# Side-chain changes in a minibinder against a Limnohabitans antitoxin-domain protein

The surface covered by the binder was a patch of helices and adjoining loops in the C-terminal half of the target, an antitoxin Xre/MbcA/ParS-like toxin-binding domain-containing protein from Limnohabitans. All structures and binding effects here were computed, and none was measured.

Target sequence: MPRQSIESANRKTLPIARRKSPPKVDYKGIFRASAAERVQLIRQRVAPDVVDMTIIDMGITKSSLYITLDFPPSTMKRKTSKDELLPTALSERMIGLQKLIGQVQTMVEESGNPKGFNAAHWIAQWLEQPLGALGGQKPAHFMDTIQGQELVSDVLARMQSGAYA

Starting 71-residue binder: DRPRPFKDLEKYSIEEQKRRLREKAEELRGAKLSEDEREALLFFGQLKHAAEPDPEVKELYQDVIDVLENQ

Here is the predicted structure of the unmutated complex.
């Protein structure tokens, strides 16, 4: 019965042939998952249609996401055309981005009424804002490594804490 | 000392929210903020603006954001 949303994020789905609804990504579930659960999601790997849904949710281009996460375009083209799961390393970086979206969604839900708030779209815009906390660099600059993603997550957490202090 | 956040404004009436946001904008116009304080307040203001359904309250959040961006 457990974390269906996490399972959905990793399942390969056939959005037209076998189902009536497109895949949905449970960003909050990914953020709230334990480290062990996220490791299992990474090991199950990410399907290309989940990447495409995240791109749609963020309101960005494929090229923008691939640059941000250092996804080789030829690899992504091939995996998409063959409907094959992403390699573990790319899946890990993708899940890290999805976790960041879930982090912001959780922040809004804990601080008020989140109706109408689009966390994916918000993250897409915020990643491009140079921050003094990052030495004037954009958070997007750090998203191509797991350590960089953790730095970005820490910056978000500190900004939230600073706003309440 | 760090500026107070906009937390819990939604529990007040719309008119009280507007009053408090106008006061916050004026307070911030006269304030000398560190870069860290300004960035944290900008983050929170932008987040509250994006989540605000009332158009007049949303506009007042934008006024606060504008003050912070012009520092």
């Amino acid at each position: 019965m457990p974390r269906q949303s996490i399972e959905s994020a990793n399942r390969k789905t056939l959005p037209i042939a076998r189902r009536k609804s497109p895949p949905k990504v449970d960003y909050k579930g990914i953020f709230r998952a334990s480290a062990a659960e996220r490791v299992q999601l990474i090991r199950q790997r990410v399907a290309p249609d989940v990447v495409d849904m995240t791109i749609i949710d963020m309101g960005i281009t494929k090229s923008s996401l691939y640059i941000t996460l250092d996804f080789p375009p030829s690899t992504m083209k091939r995996k998409t055309s063959k409907d094959e799961l992403l390699p573990t390393a790319l899946s890990e970086r993708m899940i890290g981005l999805q976790k960041l979206i879930g982090q912001v969604q959780t922040m809004v839900e804990e601080s008020g009424n989140p109706k109408g708030f689009n966390a994916a779209h918000w993250i897409a815009q915020w990643l491009e804002q140079p921050l003094g906390a990052l030495g004037g660099q954009k958070p997007a600059h750090f998203m191509d490594t797991i350590q960089g993603q953790e730095l970005v997550s820490d910056v978000l957490a500190r900004m939230q804490s600073g706003a309440y202090a | 000392d760090r500026p107070r956040p906009f937390k819990d404004l939604e529990k007040y009436s719309i008119e009280e929210q507007k009053r408090r946001l106008r006061e916050k904008a004026e307070e911030l116009r006269g304030a000398k903020l560190s870069e860290d304080e300004r960035e944290a307040l900008l983050f929170f203001g932008q987040l509250k603006h994006a989540a605000e359904p009332d158009p007049e309250v949303k506009e007042l959040y934008q006024d606060v954001i504008d003050v912070l961006e012009n520092q």

Each mutant was built on, and compared with, the best design so far (the incumbent). Changed positions belong to the binder: those up to 10 lay in its N-terminal loop, and those from 39 to 51 in its second helix.

## 1. R2E/P5F/Q46K

The starting binder had no reliable placement on the target, so loop residues Arg2 and Pro5 and helical Gln46 had no assignable partners. Predicted affinity diminished with these changes. The mutant also lacked a reliable placement, leaving no contacts to explain the loss.

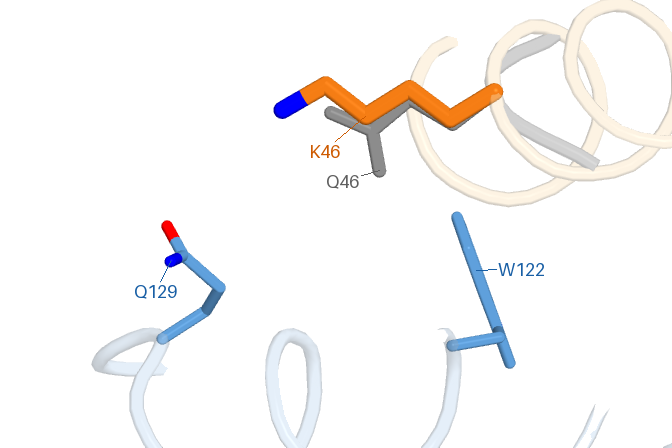
Q46K near target Trp122 and Gln129, with the old side chain gray, the new one orange and target residues blue. Here and below, any dashes link polar atoms that lie close in one sampled model; the discussion ignores those that don't recur across predictions.

## 2. P5M/F44D/Q46F

Pro5, Phe44 and Gln46 likewise had no known partners. This mutant was predicted to bind more loosely than the incumbent. Its position remained uncertain, and no single change could be blamed.

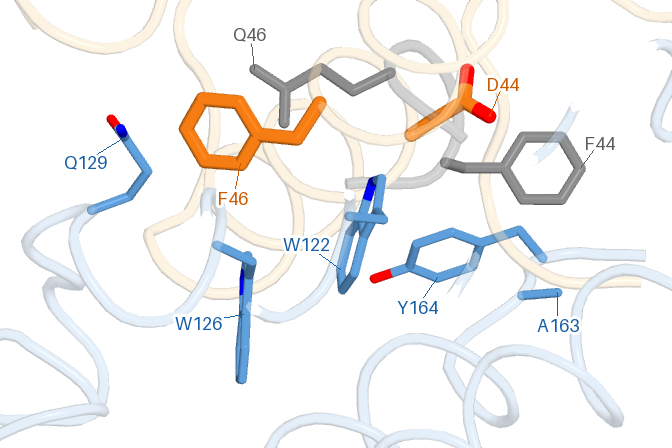
Q46F and F44D with target Trp122, Trp126, Gln129, Ala163 and Tyr164.

## 3. D8H/F44W

Neither Asp8 nor Phe44 had defined contacts. The modelled interaction gained strength, and the mutant became the incumbent. Trp44 lay against target Met107, Ser111 and Gln160 and hydrogen-bonded to the target's Met159 backbone, while His8 made no lasting contact. The larger indole, with an NH donor that phenylalanine lacks, probably anchored the helix, though it was not tested alone.

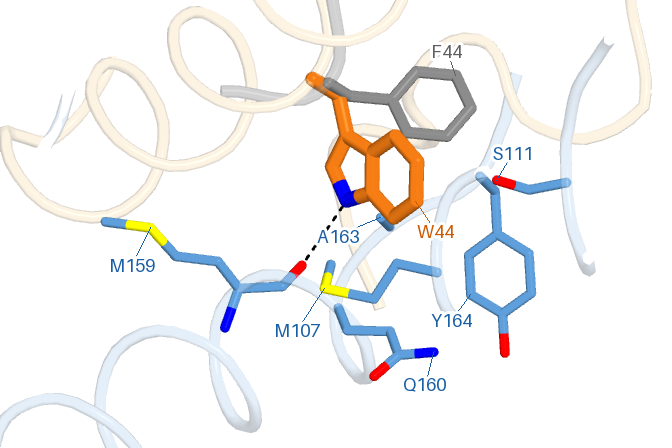
F44W among target Met107, Ser111, Met159 and Gln160.

## 4. D1P/E10D

Asp1 had no stable partner, and Glu10 rested on target Gly112. With both changes, expected affinity held about steady, and the incumbent stayed. Pro1 was also unengaged and Asp10 still reached Gly112, suggesting that the shorter acid sufficed.

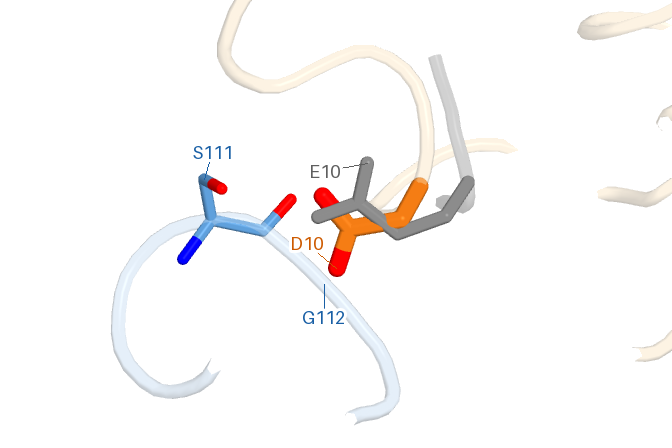
E10D beside target Ser111 and Gly112.

## 5. E39I/W44F

Glu39 touched target Leu131 and Gly132 and hydrogen-bonded to the backbone of Gly132 and Ala133; Trp44 held its site by target Met107 and Met159. Relative to the incumbent, the pair greatly weakened the predicted association. The binder lost its defined position, plausibly because neither new side chain could form hydrogen bonds.

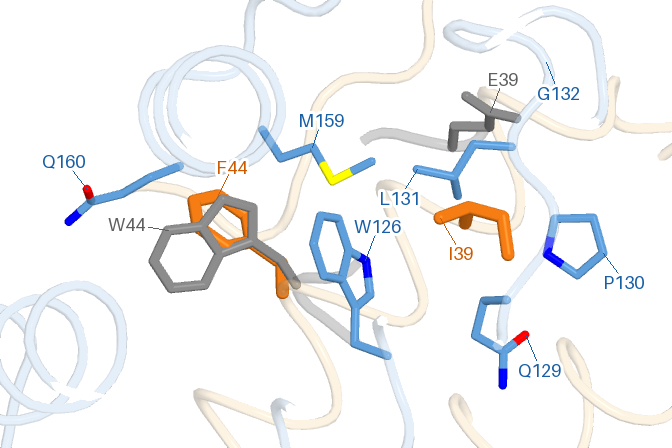
W44F and E39I with target Leu131, Gly132, Met159 and Gln160.

## 6. E10D/K48R

Glu10 touched target Gly112, and Lys48 hydrogen-bonded to the target's Ser111 backbone. Computed affinity improved, and both changes were carried forward. Asp10 kept its contact, while Arg48 leaned on Ser111 and hydrogen-bonded to it and to the Gly112 backbone. Since E10D had appeared neutral in mutant 4, the gain probably came from arginine, whose guanidinium can bridge several acceptors.

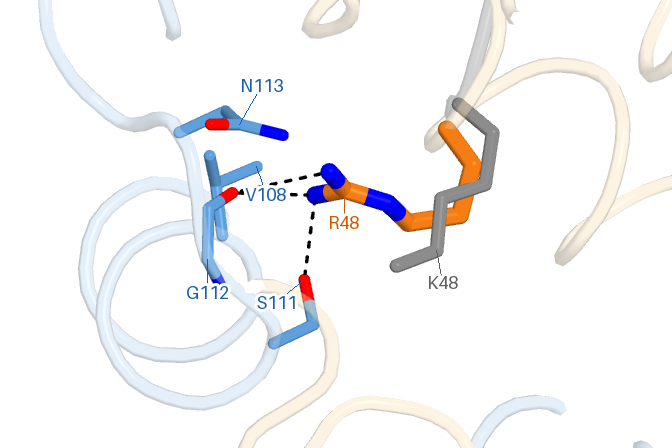
K48R with target Val108, Ser111, Gly112 and Asn113.

## 7. K7L/A51W

Lys7 had no persistent contact, and Ala51 sat against target Phe117. Binding was predicted to be looser than the incumbent's. Leu7 reached target Ser111 and Trp51 still met Phe117, but binder Leu47, Arg48 and Ala50 each lost a contact. The bulky indole may have pushed this end of the helix away.

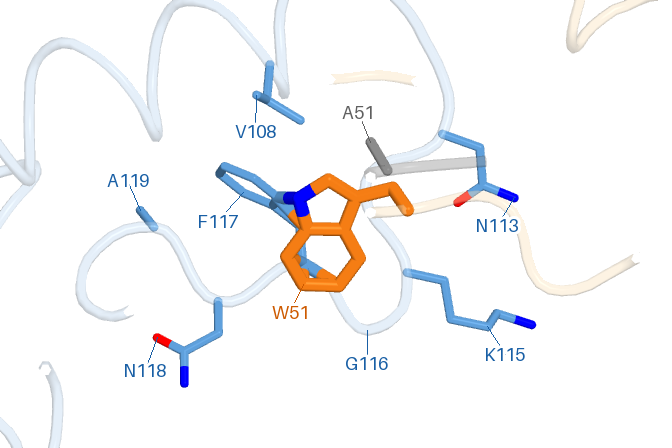
A51W near target Val108, Asn113 and Phe117.

## 8. D10S/R48Y

Asp10 touched target Gly112, and Arg48 bonded to target Ser111 and Gly112. The modelled interaction lost strength. Ser10 only grazed target Asn113, while Tyr48 bonded to the Ser111 backbone and met target Pro114. The binder shifted, perhaps because a single hydroxyl could not reproduce arginine's bridging.

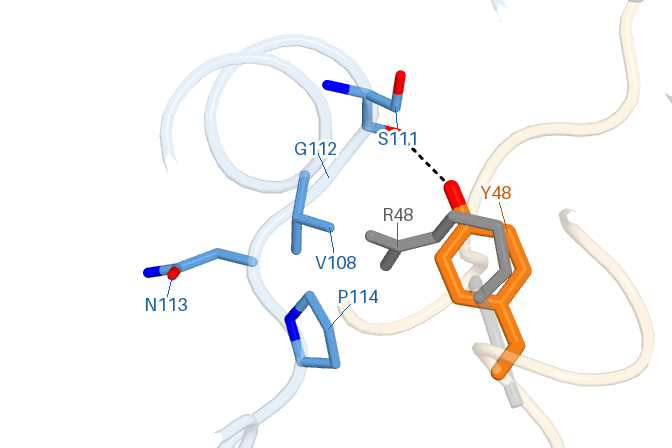
R48Y with target Ser111, Gly112 and Pro114.

## 9. D10K/E39I/A40E

Asp10 lay on target Gly112, Glu39 bonded to the target's Gly132 and Ala133 backbone, and Ala40 touched target Met159. With these changes, expected affinity fell sharply. No dependable pose remained, as with E39I in mutant 5. Losing the carboxylate was a likely cause, although the charge reversal at 10 and the acid beside Met159 could also have contributed.

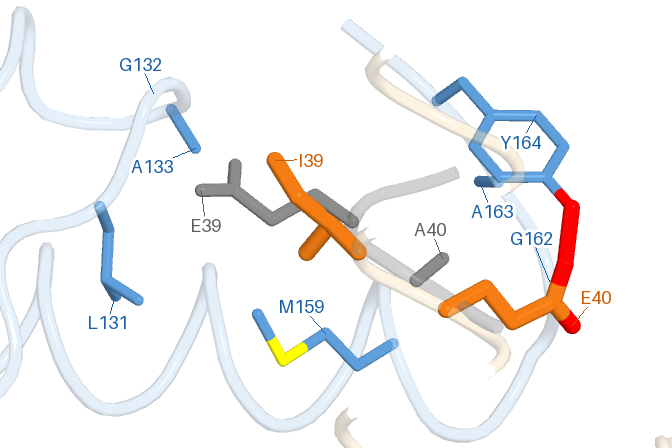
E39I and A40E with target Leu131, Gly132, Ala133 and Met159.

## 10. K7I

Lys7 still had no regular partner on the target. This single change greatly strengthened the predicted association and gave the new incumbent. Ile7 nestled against target Ser111, Ala163 and Tyr164. Binder His8 gained a backbone-to-backbone hydrogen bond with Ser111, and Asp10 bonded to the target's Asn113 backbone.

A compact hydrophobic side chain apparently fastened the loop where a flexible, charged one had not. In hindsight, this made A51W the likelier liability in mutant 7, though leucine need not behave like isoleucine.

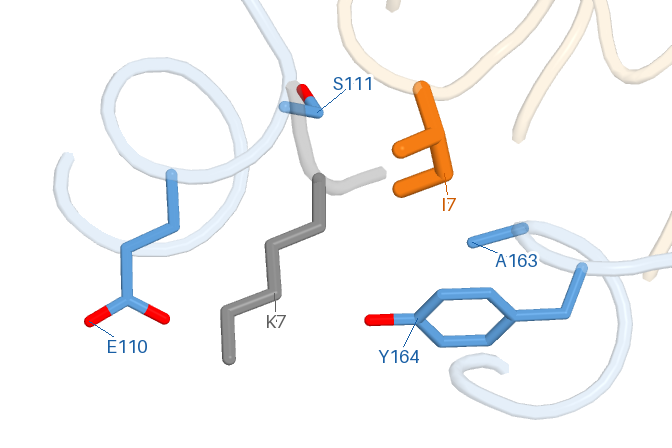
K7I with target Ser111, Ala163 and Tyr164.

## 11. P3V/Q46D/R48E

Pro3 brushed target Ala165, and Gln46 brushed target Trp122. Arg48 now hydrogen-bonded to target Ser111 and the backbone of Val108 and Asn113. Predicted affinity dropped far below the incumbent's. The binder could no longer be placed with confidence, plausibly because Glu48 offered a negative charge to backbone oxygens that needed a donor.

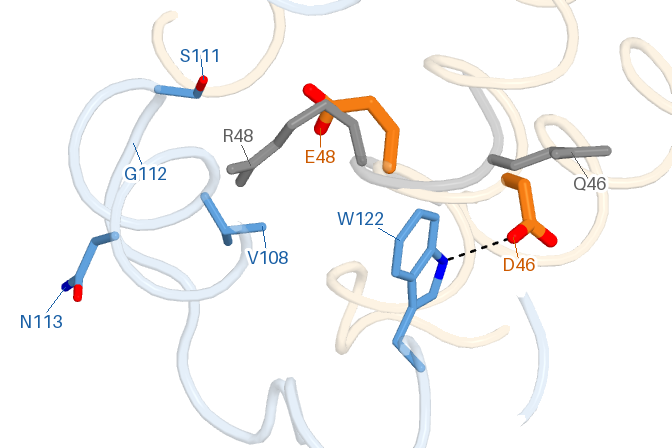
R48E and Q46D with target Val108, Ser111, Asn113 and Trp122.

## 12. L41Q/A51V

Leu41 rested on target Gly162, and Ala51 on target Phe117. The mutant was predicted to bind much more loosely. It had no settled pose. Glutamine may have spoiled nonpolar packing, or valine, which is branched and less suited to helices, may have crowded Phe117.

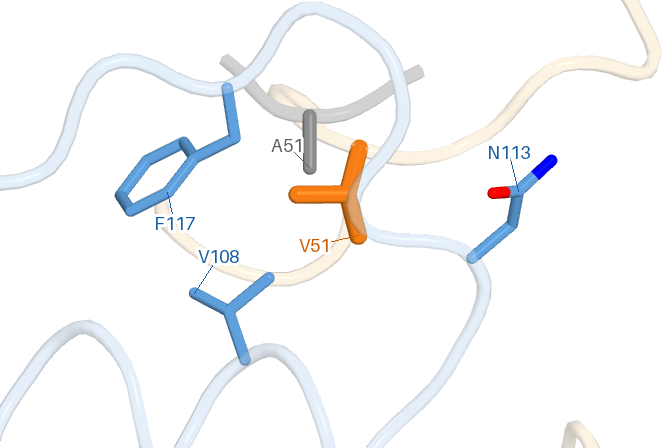
A51V with target Val108, Asn113 and Phe117.

## 13. F6Y/A40S

Phe6 lightly touched target Ser111, Gly162 and Ala163, while Ala40 lay on target Met159. The modelled interaction lost much of its strength. Ser40 met Met159 and Gly162, but Tyr6 had no lasting contact, binder His8 left Ser111, and Arg48 lost its bond to target Val108. Either added hydroxyl may have been costly to bury.

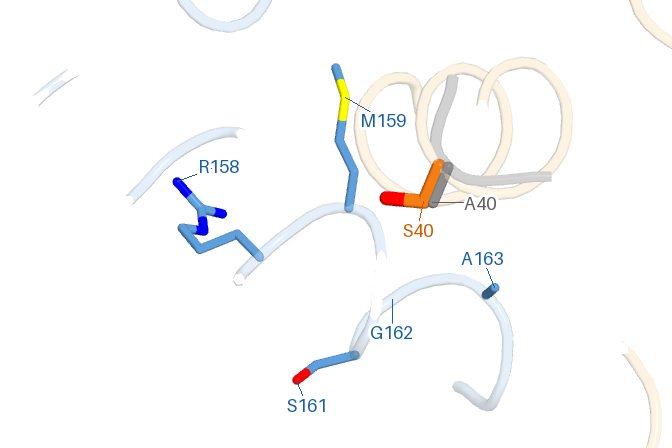
A40S beside target Met159 and Gly162.

## 14. G45A

Gly45 made no sustained contact with the target. With alanine there, expected affinity fell steeply. Ala45 was equally unengaged, yet binder His8 and Asp10 lost their hydrogen bonds to target Ser111 and Asn113. The methyl may have disturbed the loop indirectly in this background, but the contacts did not show how.

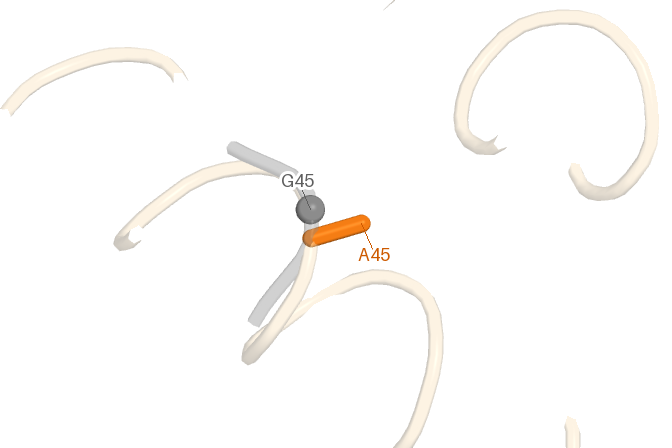
G45A, with no target residue near enough to be drawn.

## 15. E39G/R48D

Glu39 bonded to the target's Gly132 and Ala133 backbone, and Arg48 to the stretch from Val108 to Asn113. Replacing both greatly weakened the predicted association. No reliable pose survived, probably because glycine removed one polar anchor and aspartate reversed the charge of the other.

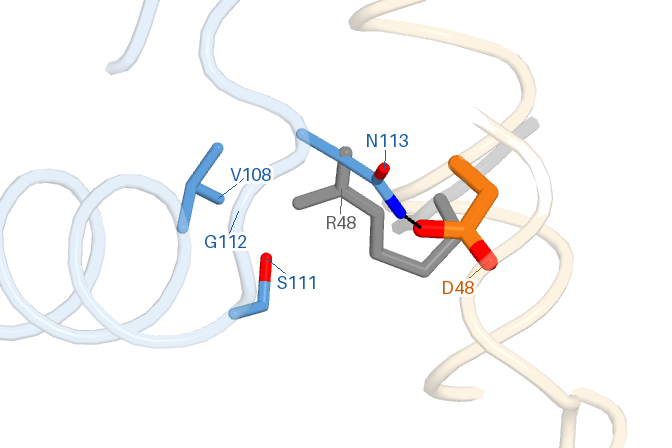
R48D with target Val108, Ser111, Gly112 and Asn113.

## 16. F43R/A50N

Phe43 sat among target Met107, Trp122, Trp126, Leu156 and Met159, and Ala50 touched target Phe117. Computed affinity diminished greatly. The binder's placement became uncertain. Putting a charge into that hydrophobic pocket was the likeliest cause, though A50N was not tested separately.

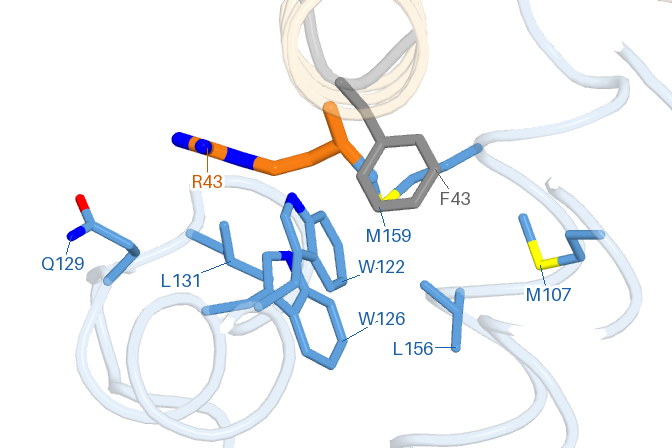
F43R among target Met107, Trp122, Trp126, Leu156 and Met159.

## 17. A40I/G45A/A50G

Ala40 touched target Met159, Gly45 had no steady partner, and Ala50 touched target Phe117. Binding was predicted to be tighter, and all three changes were kept. Ile40 covered target Met159 and Gly162, Ala45 stayed unengaged, and Gly50 only skimmed target Phe117 and Trp122. Binder Gln46 gained hydrogen bonds to target Trp122 and Gln129, and Leu47 regained target Met107.

More bulk at 40 and less at 50 may have reseated the helix. Because G45A alone had been strongly unfavorable, one or both companions apparently offset or removed its cost.

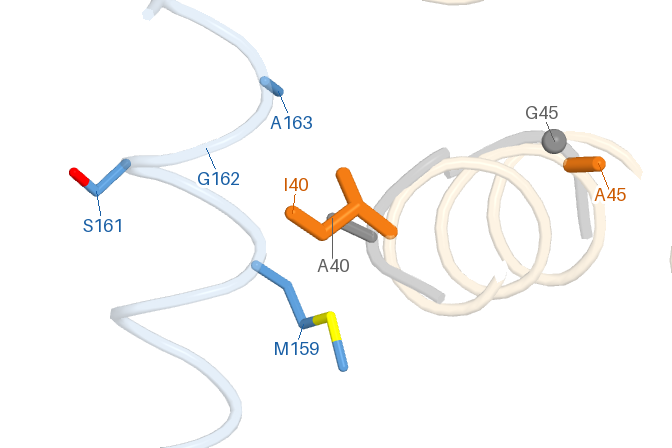
A40I and G45A with target Met159, Ser161, Gly162 and Ala163.

## What the target wanted from a binder

Mutant 17 was the best overall, with a confidently modelled interface and far stronger predicted binding than the start. It carried K7I/D8H/E10D/A40I/F44W/G45A/K48R/A50G.

Final sequence: DRPRPFIHLDKYSIEEQKRRLREKAEELRGAKLSEDEREILLFWAQLRHGAEPDPEVKELYQDVIDVLENQ

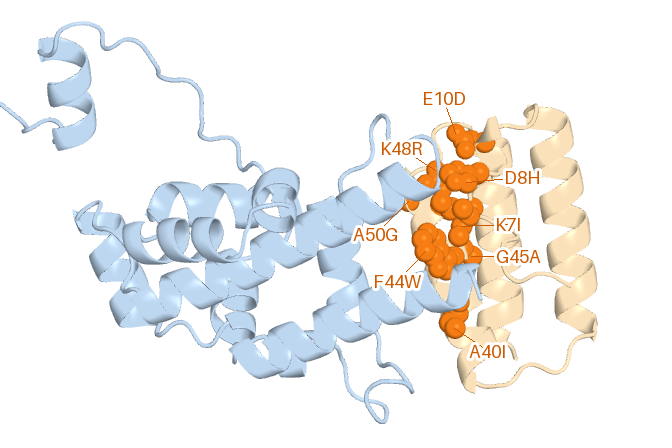
The final complex, with the target pale blue, the binder pale orange and side chains that differ from the start as orange spheres.

The predictions favored a hydrophobic core on the binder's second helix. Phe43 filled the pocket lined by target Met107, Trp122 and Trp126, with Leu47 alongside reaching target Val108 and Phe117. Trp44 combined packing with a hydrogen bond to the target's Met159 backbone, and Ile40 covered Met159 and Gly162.

Around that core, they favored polar groups matched to the target's backbone: an acid at 39 for Gly132 and Ala133, and arginine at 48 for Val108, Asn113 and neighboring Ser111. In the loop, they favored hydrophobic Ile7 against target Ser111, with His8 and Asp10 adding hydrogen bonds along the target's Glu110 to Asn113 stretch.

The predictions argued against losing the acid at 39, placing an acid or tyrosine at 48, adding charge at 43, or enlarging 50 and 51 beside target Phe117, although these changes were only tested in combinations. Alanine at 45 was unfavorable alone and was tolerated only alongside the changes at 40 and 50.